Nanobody variants against a helical surface of human alsin

A glutamine projecting from a helix of human alsin (ALS2) lay at the heart of the site, where CDR1 and CDR2 of the starting nanobody converged. All structures and outcomes described here were predicted by computation, and none was measured.

Target sequence: GYIASLHELATTERRFYSKLSDIKSQILRPLLSLENLGTTTTVQLLQEVASRFSKLCYLIGQHGASLSSFLHGVKEARSLVILKHSSLFLDSYTEYCTSITNFLVMGGFQLLAKPAIDFLNKNQELLQDLSEVNDENTQLMEILNTLFFLPIRRLHNYAKVLLKLATCFEVASPEYQKLQDSSSCYECLALHLGRK

Starting nanobody: EVQLVESGGGVVQPGRSLRLSCAASGFTFHEYAMHWVRQAPGKGLEWIGNIYFSGSTYYNPSLKSLVTISRDDSTNTLYLQMNSLRAEDTAIYYCARGSSEFWTGERHAFDSWGKGTLVTVSS

A model of the two together, with the target as the first chain:
């Protein structure tokens, strides 16, 4: 029901935040601390990825904390953060996905200097674990792509949870329509960003 | 550039209430978690509480019944309401912006601070 779907959203958001925090602290920060990463252009693009990733992580962390408060006081669905602040979420995800796409189009991780490639190879087990790739034969570049596009999977999850919440209301109600419309927005964005 | 300017401090009698303000500029205020922190004379920093972009608040358990944090995104202003003030509430009160670019998982990371406003609770 309604409360169960809110708990699902809260639990999965906290898990997603934890995963983003681990990627930031265990992969991005050490990588960007290396003295020789690559060309000026490559470094600038990766710095933009890290900046947008950090901003998205910050948004998700605030959302997770807000959901704890929301569950404490049973509140109206219209005040749900991913409905009320949907443009902030959609813009943050878009900005991040644009940054990683720009980096990858320009050659991406393959253009990094040897110390950076060595770091990534040494951490392949961690990268595979964080990306949740099950096939142990998956190449490093595919693991990296899966890892840095996890936010698209999260957009699909938002869409699904919003539909579950909608089933708790009468089809003719304003609440149902708002939840359905918001779910469609998140799903549409996920499909758009996924076609890259 | 990020600027945070606290106001509303001064001398107040025990048992009274006081409302502090923090005027924010130089950043997109409505996207950030905002915090209040205080420092009593000769003591370390004490976190009072925060407010997320959503309006959700969390408070230091020892202060929870005495303080209320609010924000007005239309005027880029953060507020701290303090009630039933005591002598031990004498401190410099700081407004702080939560860090969006921190590489740690700590919930109370700050990247910008105001200069503070002094509150003296004295009979």
């Amino acid at each position: 029901g309604y409360i169960a779907s809110l708990h699902e959203l809260a639990t999965t958001e906290r898990r997603f935040y934890s995963k983003l925090s681990d990627i930031k602290s265990q992969i991005l920060r050490p990588l960007l601390s290396l003295e020789n990463l690559g060309t000026t252009t490559t470094v600038q693009l990766l710095q933009e990825v890290a900046s947008r990733f950090s901003k998205l992580c910050y948004l998700i962390g605030q959302h997770g904390a807000s959901l704890s408060s929301f569950l404490h006081g049973v509140k109206e669905a219209r005040s749900l953060v991913i409905l009320k602040h949907s443009s902030l979420f959609l813009d943050s995800y878009t900005e991040y996905c644009t940054s990683i796409t720009n980096f990858l189009v320009m050659g991406g991780f393959q253009l990094l200097a040897k110390p950076a490639i060595d770091f990534l190879n040494k951490n392949q087990e961690l990268l595979q674990d964080l990306s949740e790739v099950n096939d142990e034969n998956t190449q490093l570049m595919e693991i990296l792509n899966t890892l840095f596009f996890l936010p698209i999977r999260r957009l699909h999850n938002y869409a699904k949870v919003l539909l579950k919440l909608a089933t708790c209301f009468e089809v003719a109600s304003p609440e149902y329509q708002k939840l359905q419309d918001s779910s469609s927005c998140y799903e549409c964005l996920a499909l758009h960003l996924g076609r890259k | 550039e990020v600027q945070l300017v606290e106001s509303g401090g001064g001398v107040v009698q025990p048992g009274r209430s006081l409302r502090l303000s923090c005027a924010a500029s130089g950043f997109t205020f409505h996207e950030y978690a905002m915090h209040w922190v205080r420092q009593a004379p000769g003591k370390g920093l004490e976190w009072i509480g925060n407010i997320y972009f959503s309006g959700s608040t969390y408070y230091n358990p020892s202060l929870k019944s005495l303080v209320t944090i609010s924000r007005d995104d239309s005027t880029n202003t953060l507020y701290l309401q303090m009630n039933s003030l005591r002598a031990e509430d004498t401190a410099i009160y700081y407004c702080a912006r939560g860090s969006s670019e921190f590489w740690t998982g700590e919930r109370h990371a700050f990247d910008s601070w105001g200069k503070g406003t002094l509150v003296t609770v004295s009979s």

Residues were numbered sequentially along each chain, without an antibody numbering scheme.

Round 1 tested Y52H in CDR2, where the tyrosine rested against target Q62 and A65. The variant ranked far lower than the start. It could not be placed reliably on alsin, suggesting that a smaller, more polar ring was a poor substitute.

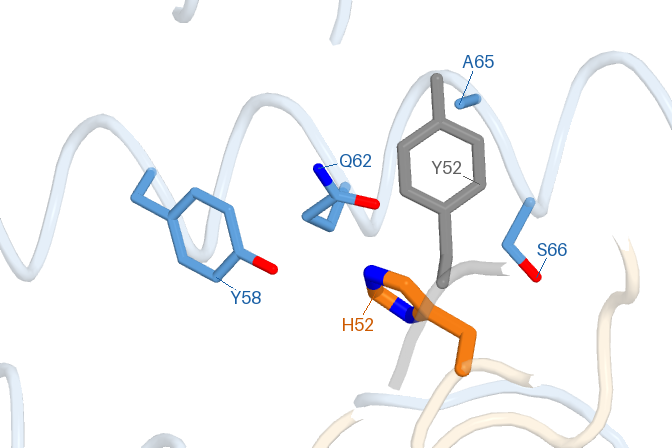
Y52H is shown near target Y58, Q62, A65 and S66, with the old side chain gray, the new one orange and target residues blue. Throughout, dashed lines are the polar contacts of just the one model drawn; the text goes by what most predictions agree on, which may be fewer bonds.

In round 2, S100M replaced a CDR3 serine that lay against target Y58. The modelled interface improved greatly, and this variant became the incumbent, or best design so far. Methionine reached both target K55 and Y58, with a backbone hydrogen bond to target K24. Its long nonpolar side chain probably covered the ring and the lysine's aliphatic stem better than serine could.

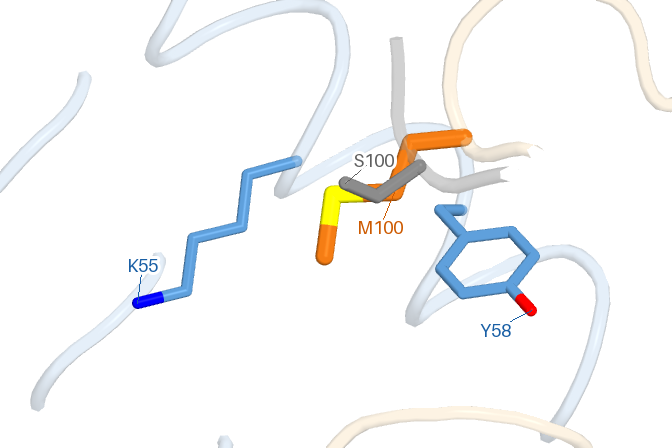
S100M is shown with target K55 and Y58.

Round 3 returned with Y52R to the tyrosine beside target Q62 and A65. Predicted binding was sharply reduced. No dependable pose emerged, perhaps because a flexible, charged chain could not reproduce the ring's packing.

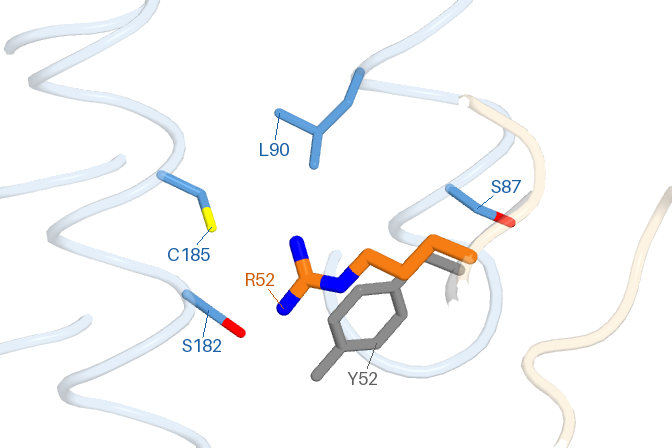
Y52R is shown near target S87, L90, S182 and C185, with the old binder overlaid on the new pose.

Round 4 introduced F102D at a CDR3 position with no stable target contact. The ranking was essentially unchanged, and the incumbent stayed. Aspartate formed a salt bridge with target R29, but losses elsewhere, including the backbone hydrogen bond from binder G98 to target Y58, may have offset it.

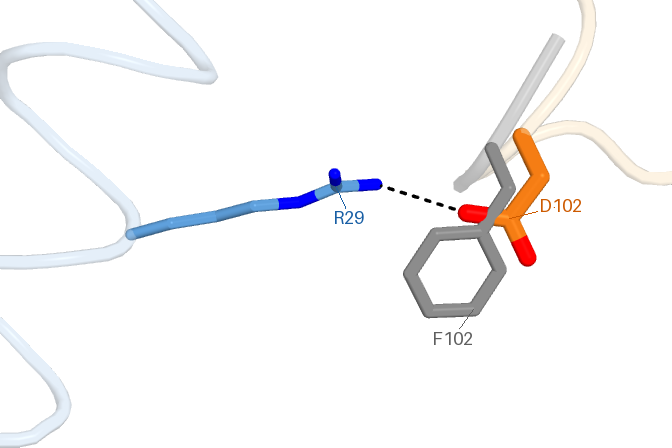
F102D is shown with target R29.

Round 5 replaced the same unengaged phenylalanine through F102V. The modelled interaction got weaker. Valine only grazed target Y17, K24 and Y58, while binder Y58 lost its hold on target A65. The branched side chain may have altered the loop without offering a compensating interaction.

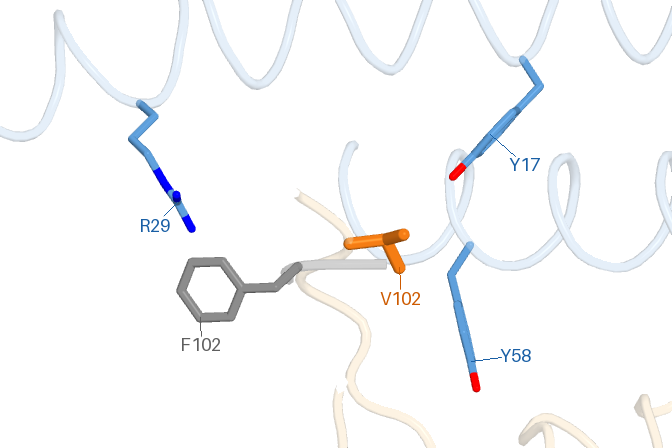
F102V is shown with target Y17, R29 and Y58.

Round 6 combined Y52L/G98M, changing the tyrosine on target Q62 and A65 and the CDR3 glycine whose backbone bonded to target Y58. Predicted binding was probably reduced. Methionine kept that bond and added packing on the ring, whereas leucine retained Q62 but lost A65. That loss may have outweighed the gain, although neither mutation was tested alone.

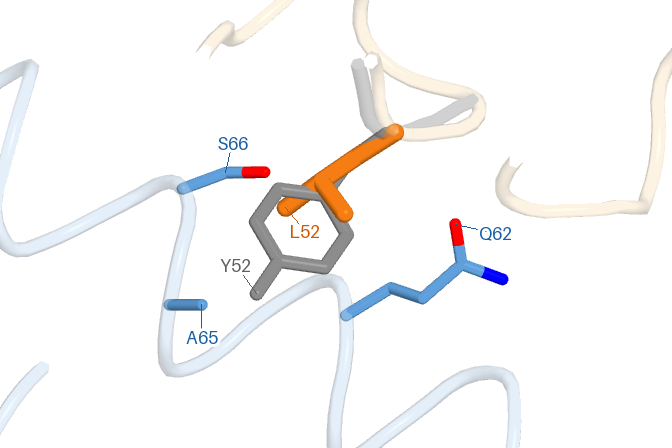
Y52L is shown with target Q62, A65 and S66.

In round 7, G98Y/F102Y altered the same glycine and the unengaged phenylalanine. The pair ranked about level with the incumbent and was not retained. Binder Y98 preserved the bond to target Y58, and binder Y102 made a backbone hydrogen bond to target K24. Neither ring gained steady packing, which may explain the tie.

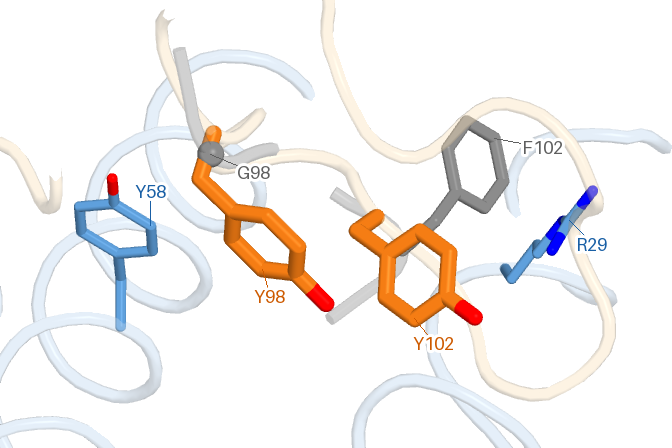
G98Y/F102Y is shown with target R29 and Y58.

Round 8 tested H30R/G98W, changing a CDR1 histidine without a steady partner and the glycine bonded to target Y58. The pair was computed to be favorable and was carried forward. Arginine merely brushed target L88, while tryptophan kept the backbone bond and lay against target Y58. Nearby, binder F102 settled onto target K24 and L28, and the backbone bond of binder M100 moved from target K24 to S54. Aromatic packing and a reseated CDR3 were plausible causes, but the two mutations were not separated.

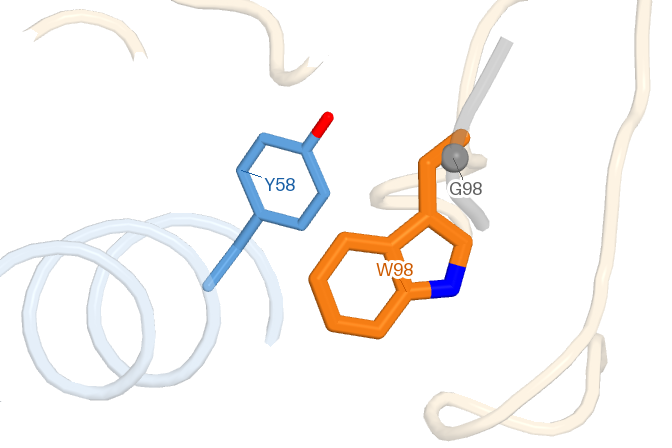
G98W is shown with target Y58.

Round 9 made T104W in CDR3, where threonine had a backbone hydrogen bond to target R29. The modelled interface probably deteriorated. Tryptophan kept that bond and added another to target K24, but its ring found no packing, and binder F53 lost target F89. The extra bulk apparently offered little.

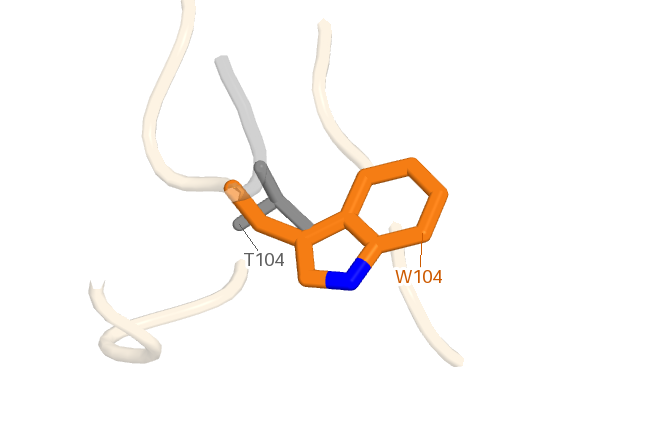
T104W is shown, with no target residue near enough to draw.

Round 10 applied Y52R to the current incumbent, again removing the ring on target Q62 and A65. This variant ranked far lower. Once more no pose was trustworthy, implying that the altered CDR3 could not compensate for the tyrosine.

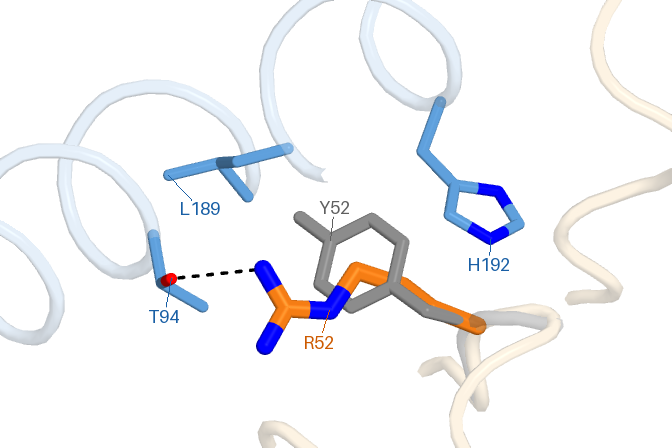
Y52R is shown near target T94, L189 and H192, with the old binder overlaid on the new pose.

In round 11, E101D shortened a CDR3 acid that only skimmed target S54. Predicted binding was improved, and the variant became the incumbent. Aspartate made only marginal contact with target R29 and S54, so the contacts did not explain the gain.

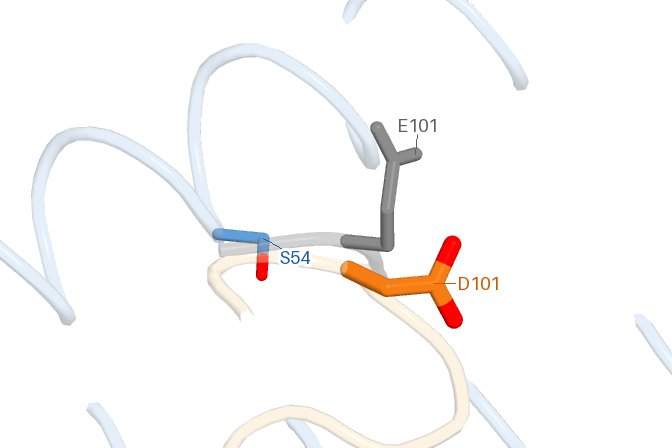
E101D is shown with target S54.

Round 12 tested W103E, removing a CDR3 ring that leaned on target R29 and L32. The mutation was computed to be unfavorable. Glutamate made a backbone hydrogen bond to R29 but no salt bridge, and binder F102 lost target L28. This patch seemed to prefer a broad nonpolar surface to a complementary charge.

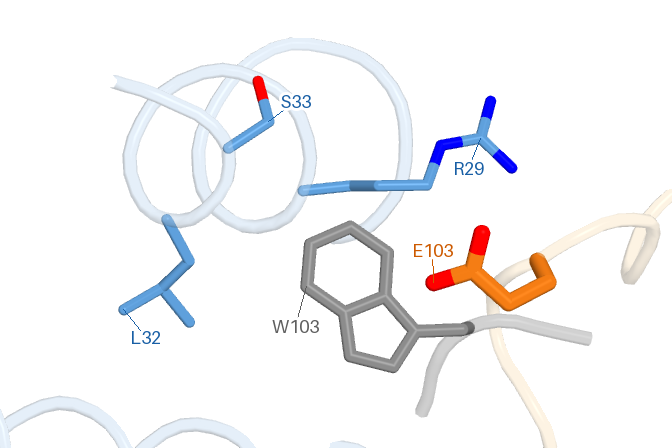
W103E is shown with target R29, L32 and S33.

Round 13 introduced E31L/Y32W in CDR1. The glutamate had a salt bridge to target K55, a backbone bond to Q62 and packing on L88, while the tyrosine rested on target Y58. The modelled interaction weakened. Leucine kept the Q62 and L88 contacts but gave up the salt bridge, and tryptophan scarcely reached target Y58 and Q62. Either loss could have been responsible.

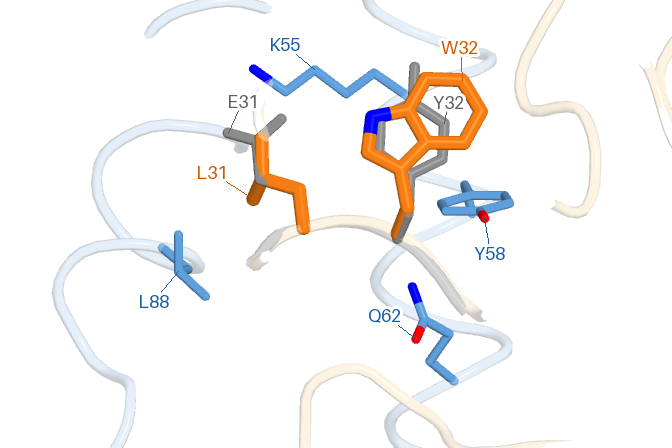
E31L/Y32W is shown with target K55, Y58, Q62 and L88.

Round 14 tested F102Q. By then the phenylalanine sat among target K24, L28, R29, L32, A50 and S54, with a backbone bond to R29. The modelled interface deteriorated severely. Glutamine kept only a glancing contact with R29, the pose shifted, and binder F53 left target V81 and H85. The ring, replaceable by aspartate while unengaged, had apparently become a hydrophobic anchor.

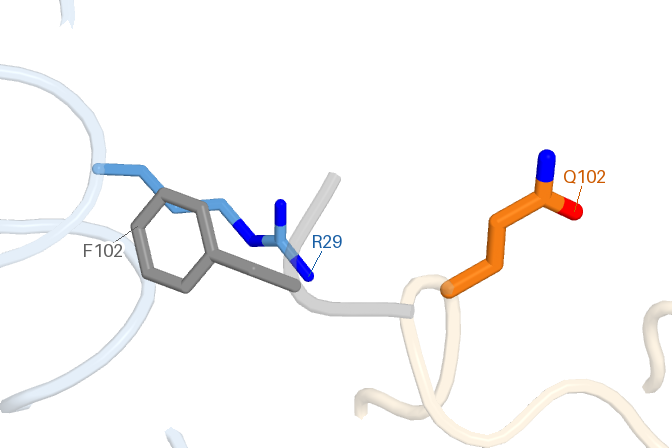
F102Q is shown with target R29, with the old binder overlaid on the new pose.

The best design overall was the incumbent from round 11, H30R/G98W/S100M/E101D, which ranked far higher than the start and had a confidently predicted interface.

Final nanobody: EVQLVESGGGVVQPGRSLRLSCAASGFTFREYAMHWVRQAPGKGLEWIGNIYFSGSTYYNPSLKSLVTISRDDSTNTLYLQMNSLRAEDTAIYYCARWSMDFWTGERHAFDSWGKGTLVTVSS

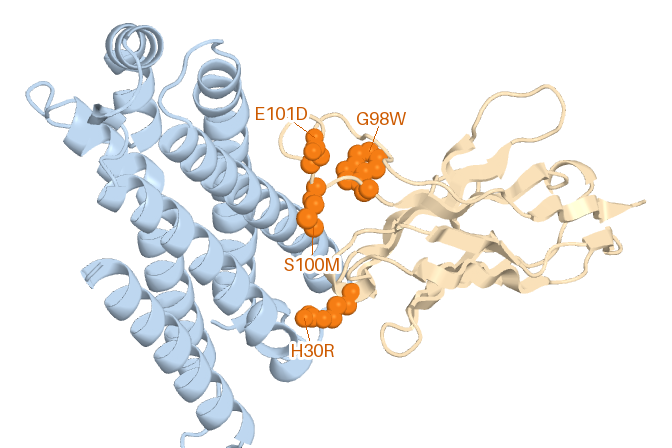
The final complex is shown with alsin pale blue, the nanobody pale orange and side chains differing from the start as orange spheres.

Overall, the predictions favored aromatic and nonpolar packing on the alsin helices, supported by acids. In CDR2, Y52 covered target Q62 and A65, and F53, which was never varied, lay among target L59, V81, H85, L88 and F89. Target Y58 was best served by binder Y32, methionine at 100 and tryptophan at 98, the last tested only alongside H30R. Binder F102 and W103 supplied rings for the patch around target R29 and L32. Binder E31 paired with target K55, binder E106 paired with target K24 and R29, and aspartate was preferred to glutamate at binder position 101.

The predictions disfavored histidine or arginine at binder position 52, valine or glutamine at 102, glutamate at 103 and the E31L/Y32W pair, and less certainly Y52L/G98M and T104W. Above all, they argued against trading a well-seated ring for a polar or charged side chain.